# An antibody Fv against an acidic receiver domain

## The starting design and how it sits

We start with an antibody Fv modelled against a cyclic-phosphate processing Receiver domain-containing protein from unclassified Caudoviricetes. Nothing here is measured: every structure and every effect on binding is calculated.

Target: MALSDYVLFLDDEREPAESLEHAEVARNYWEFVEIIEELGIPRHVAFDHDIGDDYYNGKKCAEYLAERFYDQPWDAKHFTYSIHSQNPVGAENIRAFLENMKRHFANE

Starting Fv: VH: EVQLLESGGGLVQPGGSLRLSCAASGFRFGYFAMSWVRQAPGKGLEWVSAISEIGGNTYYADSVKGRFTISRDNSKNTLYLQMNSLRAEDTAVYYCAKVSVRYAGLQFWGQGTLVTVSS VL: DIVMTQSPDSLAVSLGERATINCKSSQSLFNSKRKKDALAWYQQKPGQPPKLLIYWASNRLSGVPDRFSGSGSGTDFTLTISSLQAEDVAVYYCQQGLTDRLTFGQGTKVEIK

Backbone model:
Amino acid sequence: MALSDYVLFLDDEREPAESLEHAEVARNYWEFVEIIEELGIPRHVAFDHDIGDDYYNGKKCAEYLAERFYDQPWDAKHFTYSIHSQNPVGAENIRAFLENMKRHFANE
Amino acid sequence: EVQLLESGGGLVQPGGSLRLSCAASGFRFGYFAMSWVRQAPGKGLEWVSAISEIGGNTYYADSVKGRFTISRDNSKNTLYLQMNSLRAEDTAVYYCAKVSVRYAGLQFWGQGTLVTVSS
Amino acid sequence: DIVMTQSPDSLAVSLGERATINCKSSQSLFNSKRKKDALAWYQQKPGQPPKLLIYWASNRLSGVPDRFSGSGSGTDFTLTISSLQAEDVAVYYCQQGLTDRLTFGQGTKVEIK
């Protein structure tokens, strides 16, 4: 399935840079889920980790996204992401998780 | 497309009980909080109850607290409202609504089901 | 609970004229994370469920005509219909979305004069 032609920016406080000024913005996990459920999987996600809830954080958003990729044959090879978190452990956890997911779909 | 279909309304005597259902389709039900809103004939909207995505948190208007119980079965895509100790002032059309965090409001509404509490 | 109070209760406006509906909350609806007020406006036509028109005080939902606008902040909010049309005859409700207890105003009936 083709990805939707939009960018999703996840951050509880910051605005996206000018290069992403037309991105959809999610301020928490529930908005992240709501946007993807309504618009489909975006071609790019810009992640933050710390988004105002200790459990429902940026890693949980990445986990939800992976569930969507596993549920249906979405075109994961054209999916890209970036991480702008100031939490280096959180950023690495998101990166490692998503790289492992992308390796899984590259072998499919 | 999102669809919400309420059922279970009808005529009931004061002190009686009734269980409303709301069948949801067109979205992943278990990812969204849900709400009940009622409207007495000729009157305004009154928020009744809300429930979180997995059912861990429930909220009630003071007018129904202790008498009404909101619940959900995510495996059946169904929202429920158990109404006990019904009173004449509970007479209303009861709407099921999908909560939107993005809009901080109730994005999609059902057509409602009428509950009449009368002797 | 946050009490929502609308004025007027009823309003008669000539076709093509401006309709103005006020909503006041018992406490500020400002959300510091969003830097916006959690105030929604709904339209309810006879025999129909309510329809969301405005969210975060001033944002129109897709498909809502641009004659509808929301304004205000803090505790004082306004819905304006810049040029009333026949199909705008309805009851309008404000609603606070700041808390999980989504309370409504009492409604304002808009009629054609």

Numbering runs sequentially along each chain, not by an antibody convention.

The Fv sits on a target helix bearing Trp30, Glu31, Glu34, Glu37 and Glu38. Heavy-chain CDR-H3 meets this helix, with CDR-H1 and CDR-H2 alongside, while light-chain CDR-L1 reaches toward an acidic loop. Each step modifies the baseline, our best design so far.

## The acidic loop and the central helix

Step 1 is light-chain Lys33→Tyr, replacing a lysine that forms salt bridges with target Asp12 and Glu13. Predicted affinity decreases sharply, and no reliable complex emerges. A bulky, neutral ring may suit this acidic loop poorly.

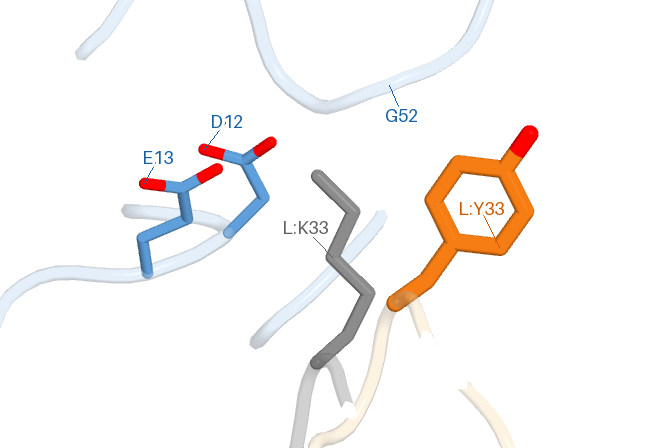
Light-chain Lys33→Tyr near target Asp12 and Glu13, with the old side chain gray, the new one orange and target residues blue. Here and below, any dashes link polar atoms that lie close in one sampled model; the text goes by what most predictions agree on, which may be fewer bonds.

Step 2 combines heavy-chain Arg28→Leu, Ser100→His and Arg102→Asp. On the target, Arg28 pairs with Glu37 and Asp71, Ser100 hydrogen-bonds to Glu34, and Arg102 pairs with Glu24 and Glu38. The calculation strongly disfavors the trio and cannot place it with confidence. Trading two positive charges for one negative probably hurts on this surface, though no substitution is isolated.

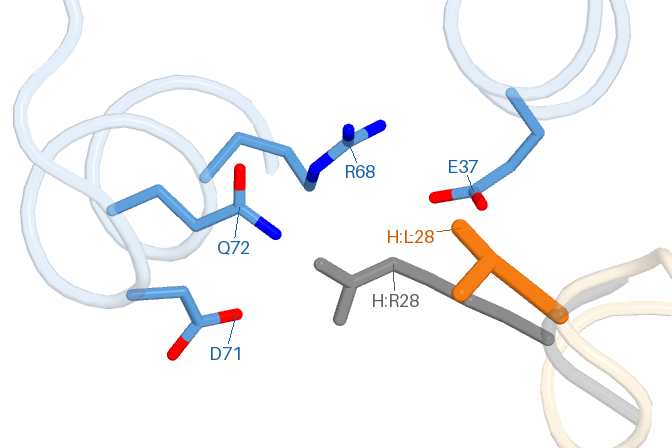
Heavy-chain Arg28→Leu, laid onto the earlier pose, near target Glu37, Arg68 and Asp71.

Step 3, heavy-chain Ser100→Pro, removes the hydroxyl that bonds to target Glu34. The variant is predicted to bind much more weakly, with no dependable pose. Proline may distort the loop's backbone.

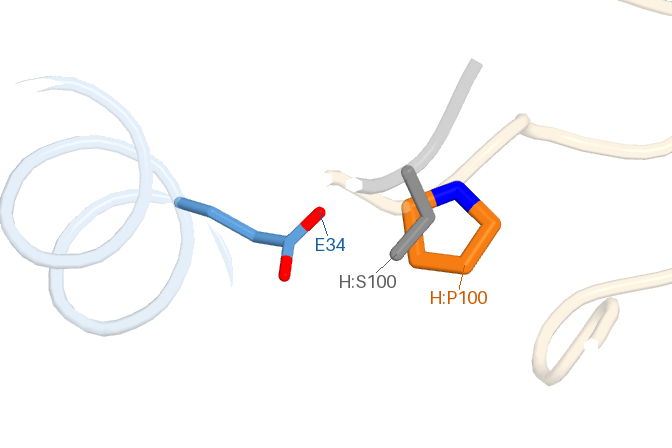
Heavy-chain Ser100→Pro beside target Glu34.

Step 4 removes that same partner of target Glu34 with heavy-chain Ser100→Ala. Predicted affinity is essentially unchanged, and we keep serine. Alanine only grazes Glu34, while heavy-chain Arg102 adds packing on target Glu31. The hydrogen bond looks dispensable, which suggests that proline's problem is shape.

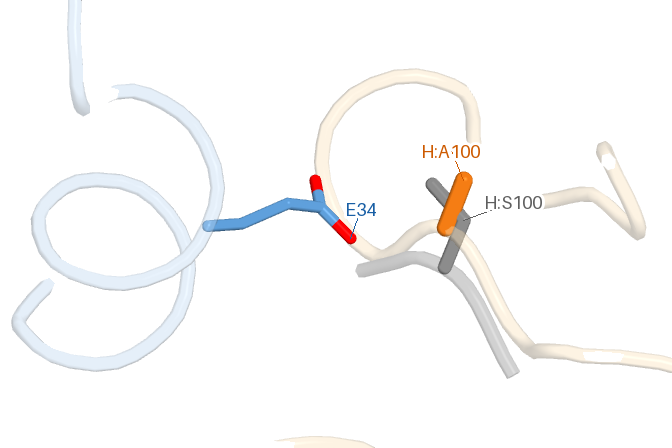
Heavy-chain Ser100→Ala beside target Glu34.

## Around Trp30 and the helix glutamates

Step 5 pairs heavy-chain Tyr31→Val and Glu53→Gln. The tyrosine packs on target Val33 and Tyr64 and hydrogen-bonds to Glu67; the glutamate hydrogen-bonds to target Trp30. The predicted effect is negative. The pose becomes uncertain, so contacts cannot tell us why.

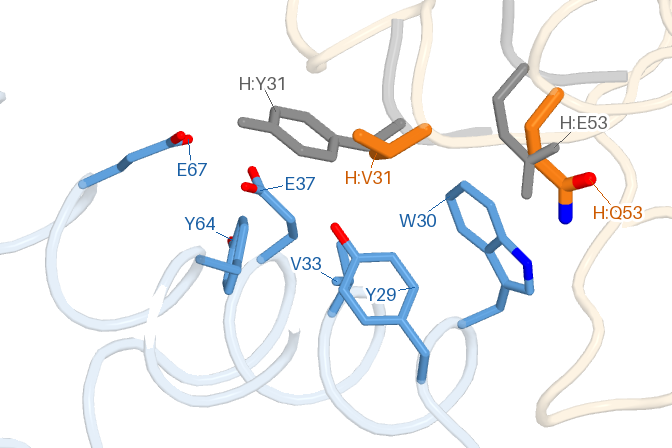
Heavy-chain Tyr31→Val and Glu53→Gln near target Trp30, Val33, Tyr64 and Glu67.

Step 6 is heavy-chain Tyr103→Arg, at a tyrosine that only brushes target Glu38. Predicted affinity increases, and this becomes the baseline. The arginine forms salt bridges with target Glu34 and Glu38, and light-chain Arg34 gains a hydrogen bond to the backbone of target Val25. The likely benefit is a long, positive side chain spanning two carboxylates one helical turn apart.

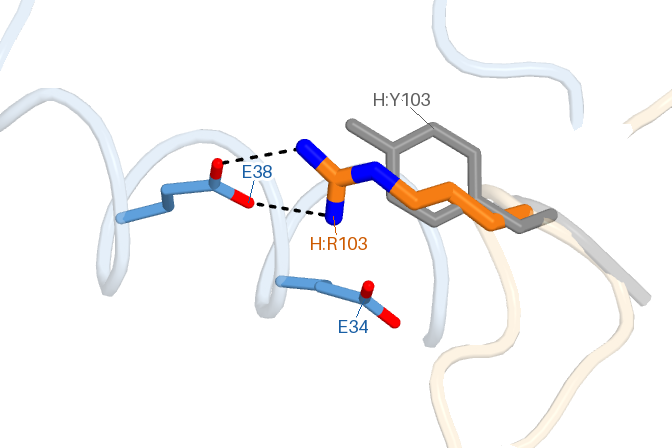
Heavy-chain Tyr103→Arg with target Glu34 and Glu38.

Step 7 makes heavy-chain Phe32→Tyr and light-chain Arg34→His. The phenylalanine rests on target Glu34 and Glu37; the arginine pairs with target Glu31 and contacts Val25 and Arg27. The pair is disfavored by the calculation. Tyrosine keeps the same packing, while histidine exchanges the Glu31 salt bridge for a hydrogen bond and loses Val25. The lost charge is the likelier cause.

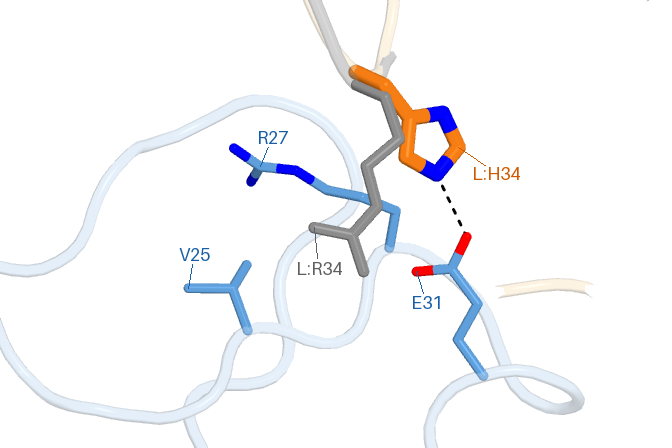
Light-chain Arg34→His near target Val25, Arg27 and Glu31.

Step 8 joins heavy-chain Ser100→Ala and Arg102→Trp. The serine bonds to target Glu34; the arginine pairs with target Glu24 and Glu38 and packs on Glu34 and Ile35. Predicted affinity decreases steeply, leaving no trustworthy pose. Since alanine alone was neutral on the earlier baseline, suspicion falls on tryptophan, which cannot make those salt bridges.

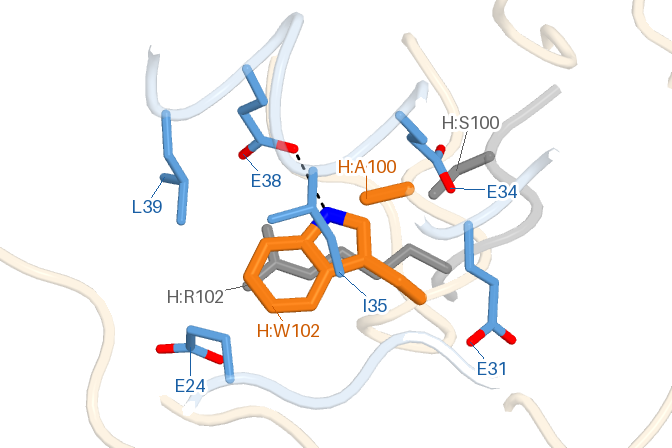
Heavy-chain Arg102→Trp and Ser100→Ala near target Glu24, Glu34, Ile35 and Glu38.

Step 9 brings heavy-chain Phe32→Trp, Ser100→Ile and Arg102→Lys. All three original residues touch target Glu34, and the arginine also links Glu24 and Glu38. The predicted effect is strongly negative, and the placement is unreliable. Charge is preserved, so extra bulk or the loss of arginine's broad guanidinium group may be responsible.

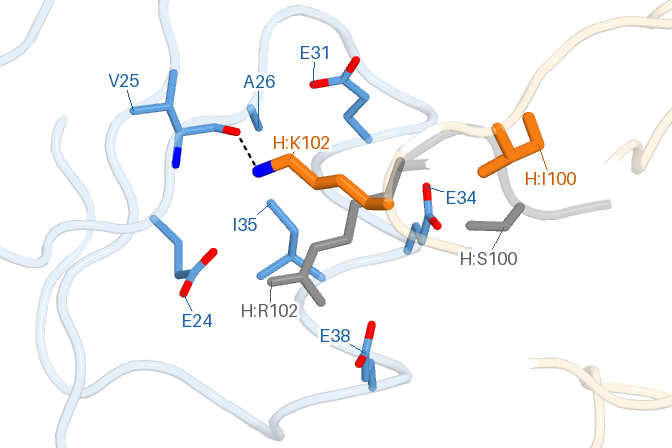
Heavy-chain Arg102→Lys and Ser100→Ile near target Glu24, Glu34 and Glu38.

Step 10 combines heavy-chain Phe32→Tyr and Glu53→Gln with light-chain Lys35→Arg. On the target, Phe32 packs on Glu34 and Glu37, Glu53 bonds to Trp30, and Lys35 skims Glu13 and Glu15. This design is predicted to bind more tightly, and all three substitutions enter the baseline.

Tyr32 now packs on Glu34, Gln53 rests on Trp30, and Arg35 just reaches Glu15. Heavy-chain Val101 picks up target Glu31, yet light-chain Lys33 loses both salt bridges, so contacts do not readily explain the gain. Shedding a negative charge near an acidic target may help.

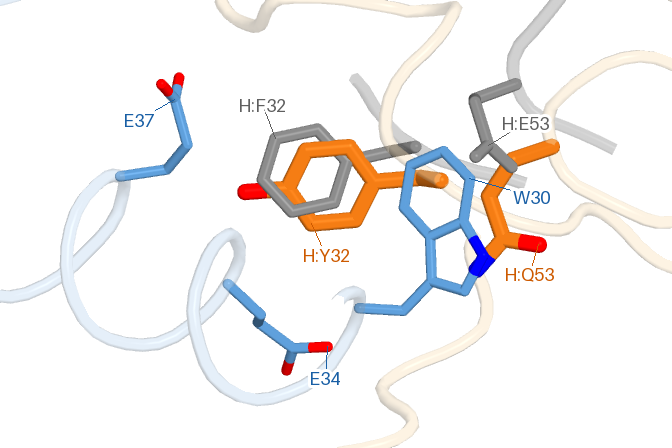
Heavy-chain Phe32→Tyr and Glu53→Gln near target Trp30, Glu34 and Glu37.

Step 11 is heavy-chain Tyr31→Phe with Arg103→Lys. The tyrosine currently packs on target Trp30, Val33 and Tyr64, and the arginine spans target Glu34 and Glu38. Predicted affinity decreases. Phenylalanine loses Trp30 and lysine pairs only with Glu38; either loss could matter.

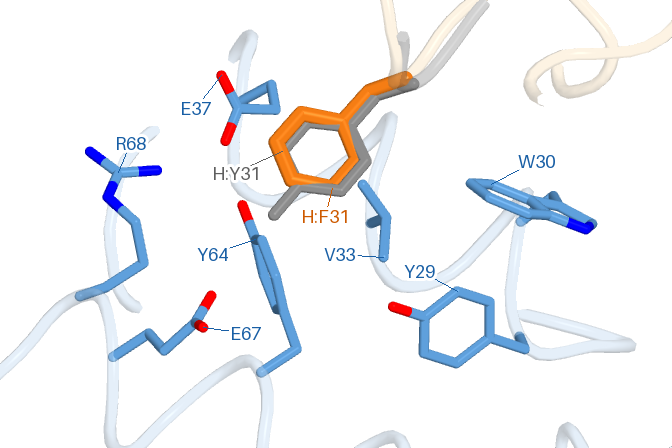
Heavy-chain Tyr31→Phe near target Trp30, Val33 and Tyr64.

## The flanks of the helix: Glu31 and Tyr56

Step 12 makes heavy-chain Ser100→Arg and light-chain Arg34→Tyr, at residues that engage target Glu34 and Glu31, respectively. The variant is heavily disfavored by the calculation, which finds no convincing pose. Arginine may crowd position 100, and tyrosine cannot supply the Glu31 salt bridge.

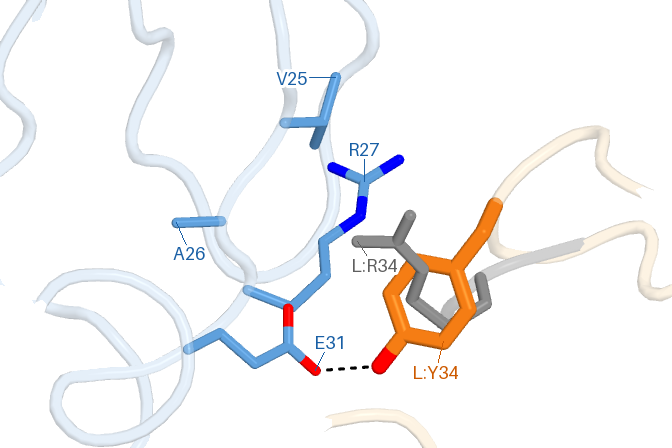
Light-chain Arg34→Tyr near target Arg27 and Glu31.

Step 13 introduces heavy-chain Gly30→Lys and Arg102→Phe with light-chain Lys33→Asn. On the target, Gly30 grazes Trp30, Arg102 pairs with Glu24 and Glu38 amid packing on Ile35 and Leu39, and Lys33 makes a backbone hydrogen bond with Arg27. Far weaker binding is predicted, without a credible complex. Losing Arg102 is a plausible cause, though the other substitutions may contribute.

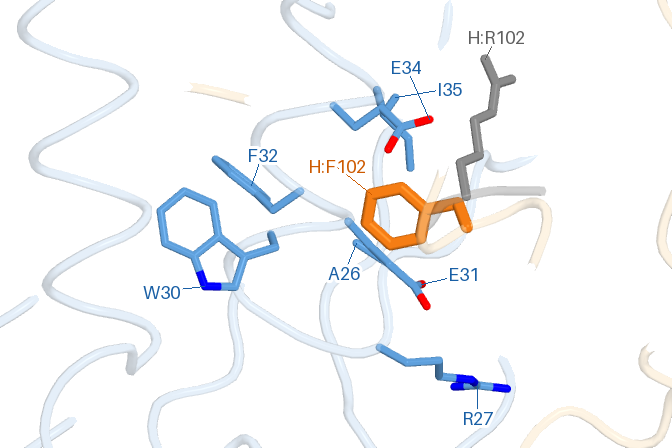
Heavy-chain Arg102→Phe, laid onto the earlier pose, near target Glu31, Glu34 and Ile35.

Step 14 tests heavy-chain Gln53→Ile and Ile54→Tyr. The glutamine lies on target Trp30, and the isoleucine hardly reaches target Tyr56. The predicted effect is negative. Yet Ile53 still packs on Trp30, Tyr54 packs on Tyr56, and light-chain Lys33 regains target Asp12. The contacts leave this result unexplained.

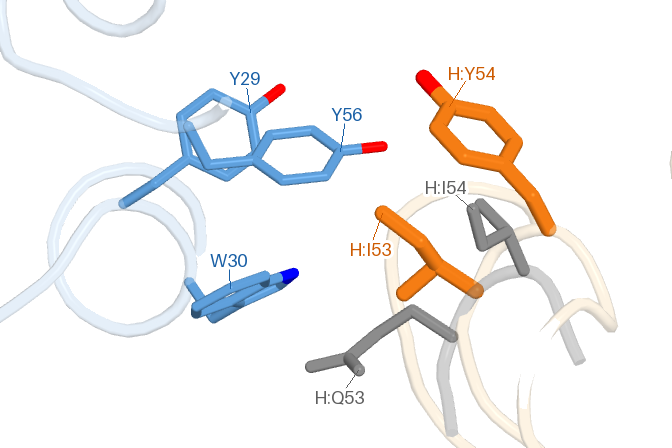
Heavy-chain Gln53→Ile and Ile54→Tyr near target Trp30 and Tyr56.

Step 15 combines heavy-chain Tyr31→Gln and Ile54→Leu with light-chain Arg34→Tyr. On the target, Tyr31 covers Trp30, Val33 and Tyr64, Ile54 skims Tyr56, and Arg34 pairs with Glu31. Predicted affinity decreases greatly. The Fv adopts a different pose, with Gln31 at target Glu24 and Leu39, Leu54 at Asp5 and Tyr6, and Tyr34 grazing Glu37. This suggests that the original arrangement has lost its support.

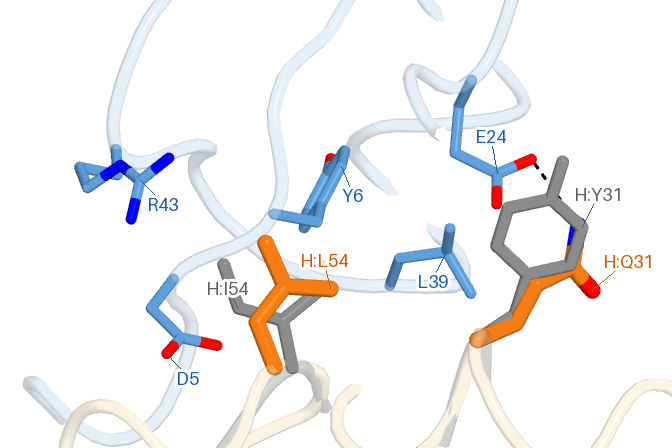
Heavy-chain Tyr31→Gln and Ile54→Leu near target Asp5, Tyr6, Glu24 and Leu39, with the old binder laid onto the new pose.

Step 16 is light-chain Arg34→Phe alone, at the salt bridge to target Glu31. The calculation strongly disfavors it, and the docking is uncertain. This isolates the position: its positive charge probably matters, consistent with the histidine and tyrosine variants.

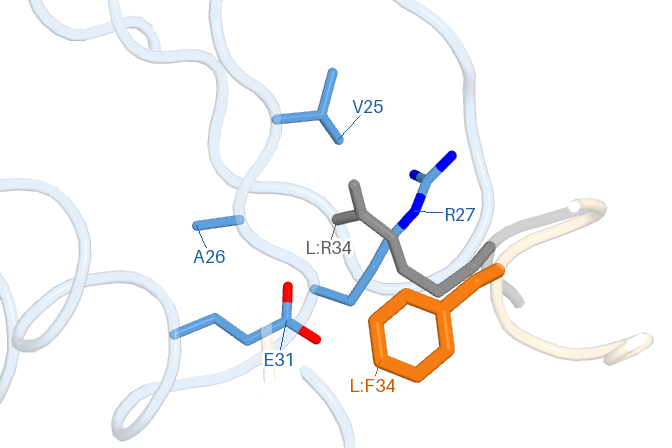
Light-chain Arg34→Phe near target Arg27 and Glu31.

Step 17 pairs heavy-chain Tyr31→Val and Ile54→Glu. The tyrosine packs on target Trp30, Val33 and Tyr64; the isoleucine scarcely meets target Tyr56. Predicted affinity increases, and both are kept. Valine packs on Trp30, Val33 and Glu37, glutamate hydrogen-bonds to Tyr56, and light-chain Lys33 recovers its salt bridge to target Asp12. The new hydrogen bond may help, but we cannot divide the credit. Valine also appeared in disfavored step 5, so its surroundings seem to matter.

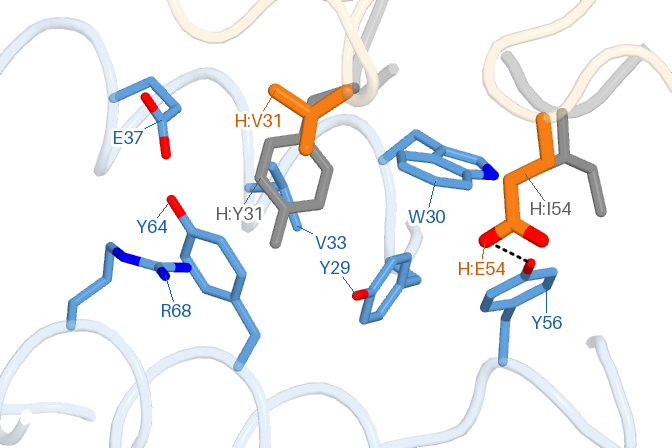
Heavy-chain Tyr31→Val and Ile54→Glu near target Trp30, Val33, Glu37 and Tyr56.

## The whole interface

That design is the best overall, with a confidently modelled interface and much higher predicted affinity than the start. It carries heavy-chain Tyr31→Val, Phe32→Tyr, Glu53→Gln, Ile54→Glu and Tyr103→Arg, plus light-chain Lys35→Arg, which now forms a salt bridge with target Glu15.

Final Fv: VH: EVQLLESGGGLVQPGGSLRLSCAASGFRFGVYAMSWVRQAPGKGLEWVSAISQEGGNTYYADSVKGRFTISRDNSKNTLYLQMNSLRAEDTAVYYCAKVSVRRAGLQFWGQGTLVTVSS VL: DIVMTQSPDSLAVSLGERATINCKSSQSLFNSKRRKDALAWYQQKPGQPPKLLIYWASNRLSGVPDRFSGSGSGTDFTLTISSLQAEDVAVYYCQQGLTDRLTFGQGTKVEIK

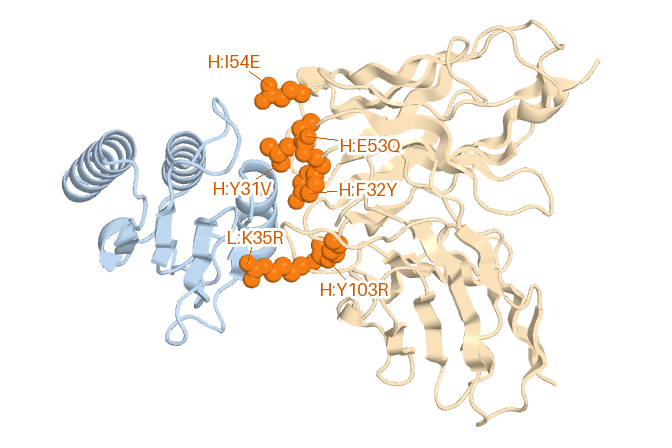
The final complex, with the target pale blue, the binder pale orange and side chains that differ from the start as orange spheres.

So what does this target want? The predictions favor arginines facing its carboxylates: heavy-chain Arg103 at Glu34 and Glu38, and light-chain Arg34 at Glu31. They also favor keeping heavy-chain Arg102 at Glu24 and Glu38, and heavy-chain Arg28 at Glu37 and Asp71, although these are only ever replaced alongside other residues. Light-chain Lys33 and Arg35 complement the target's acidic loop.

Around target Trp30 and Val33, the favored design packs heavy-chain Val31, Gln53 and Val101, with Tyr32 against target Glu34. Heavy-chain position 100 appears to need a small residue, serine or alanine. Negative charge is acceptable at heavy-chain position 54, where target Tyr56 offers a hydrogen bond.

The calculations argue against aromatic rings in place of the basic residues, against proline or bulk at heavy-chain position 100, and against assuming that lysine can stand in for arginine.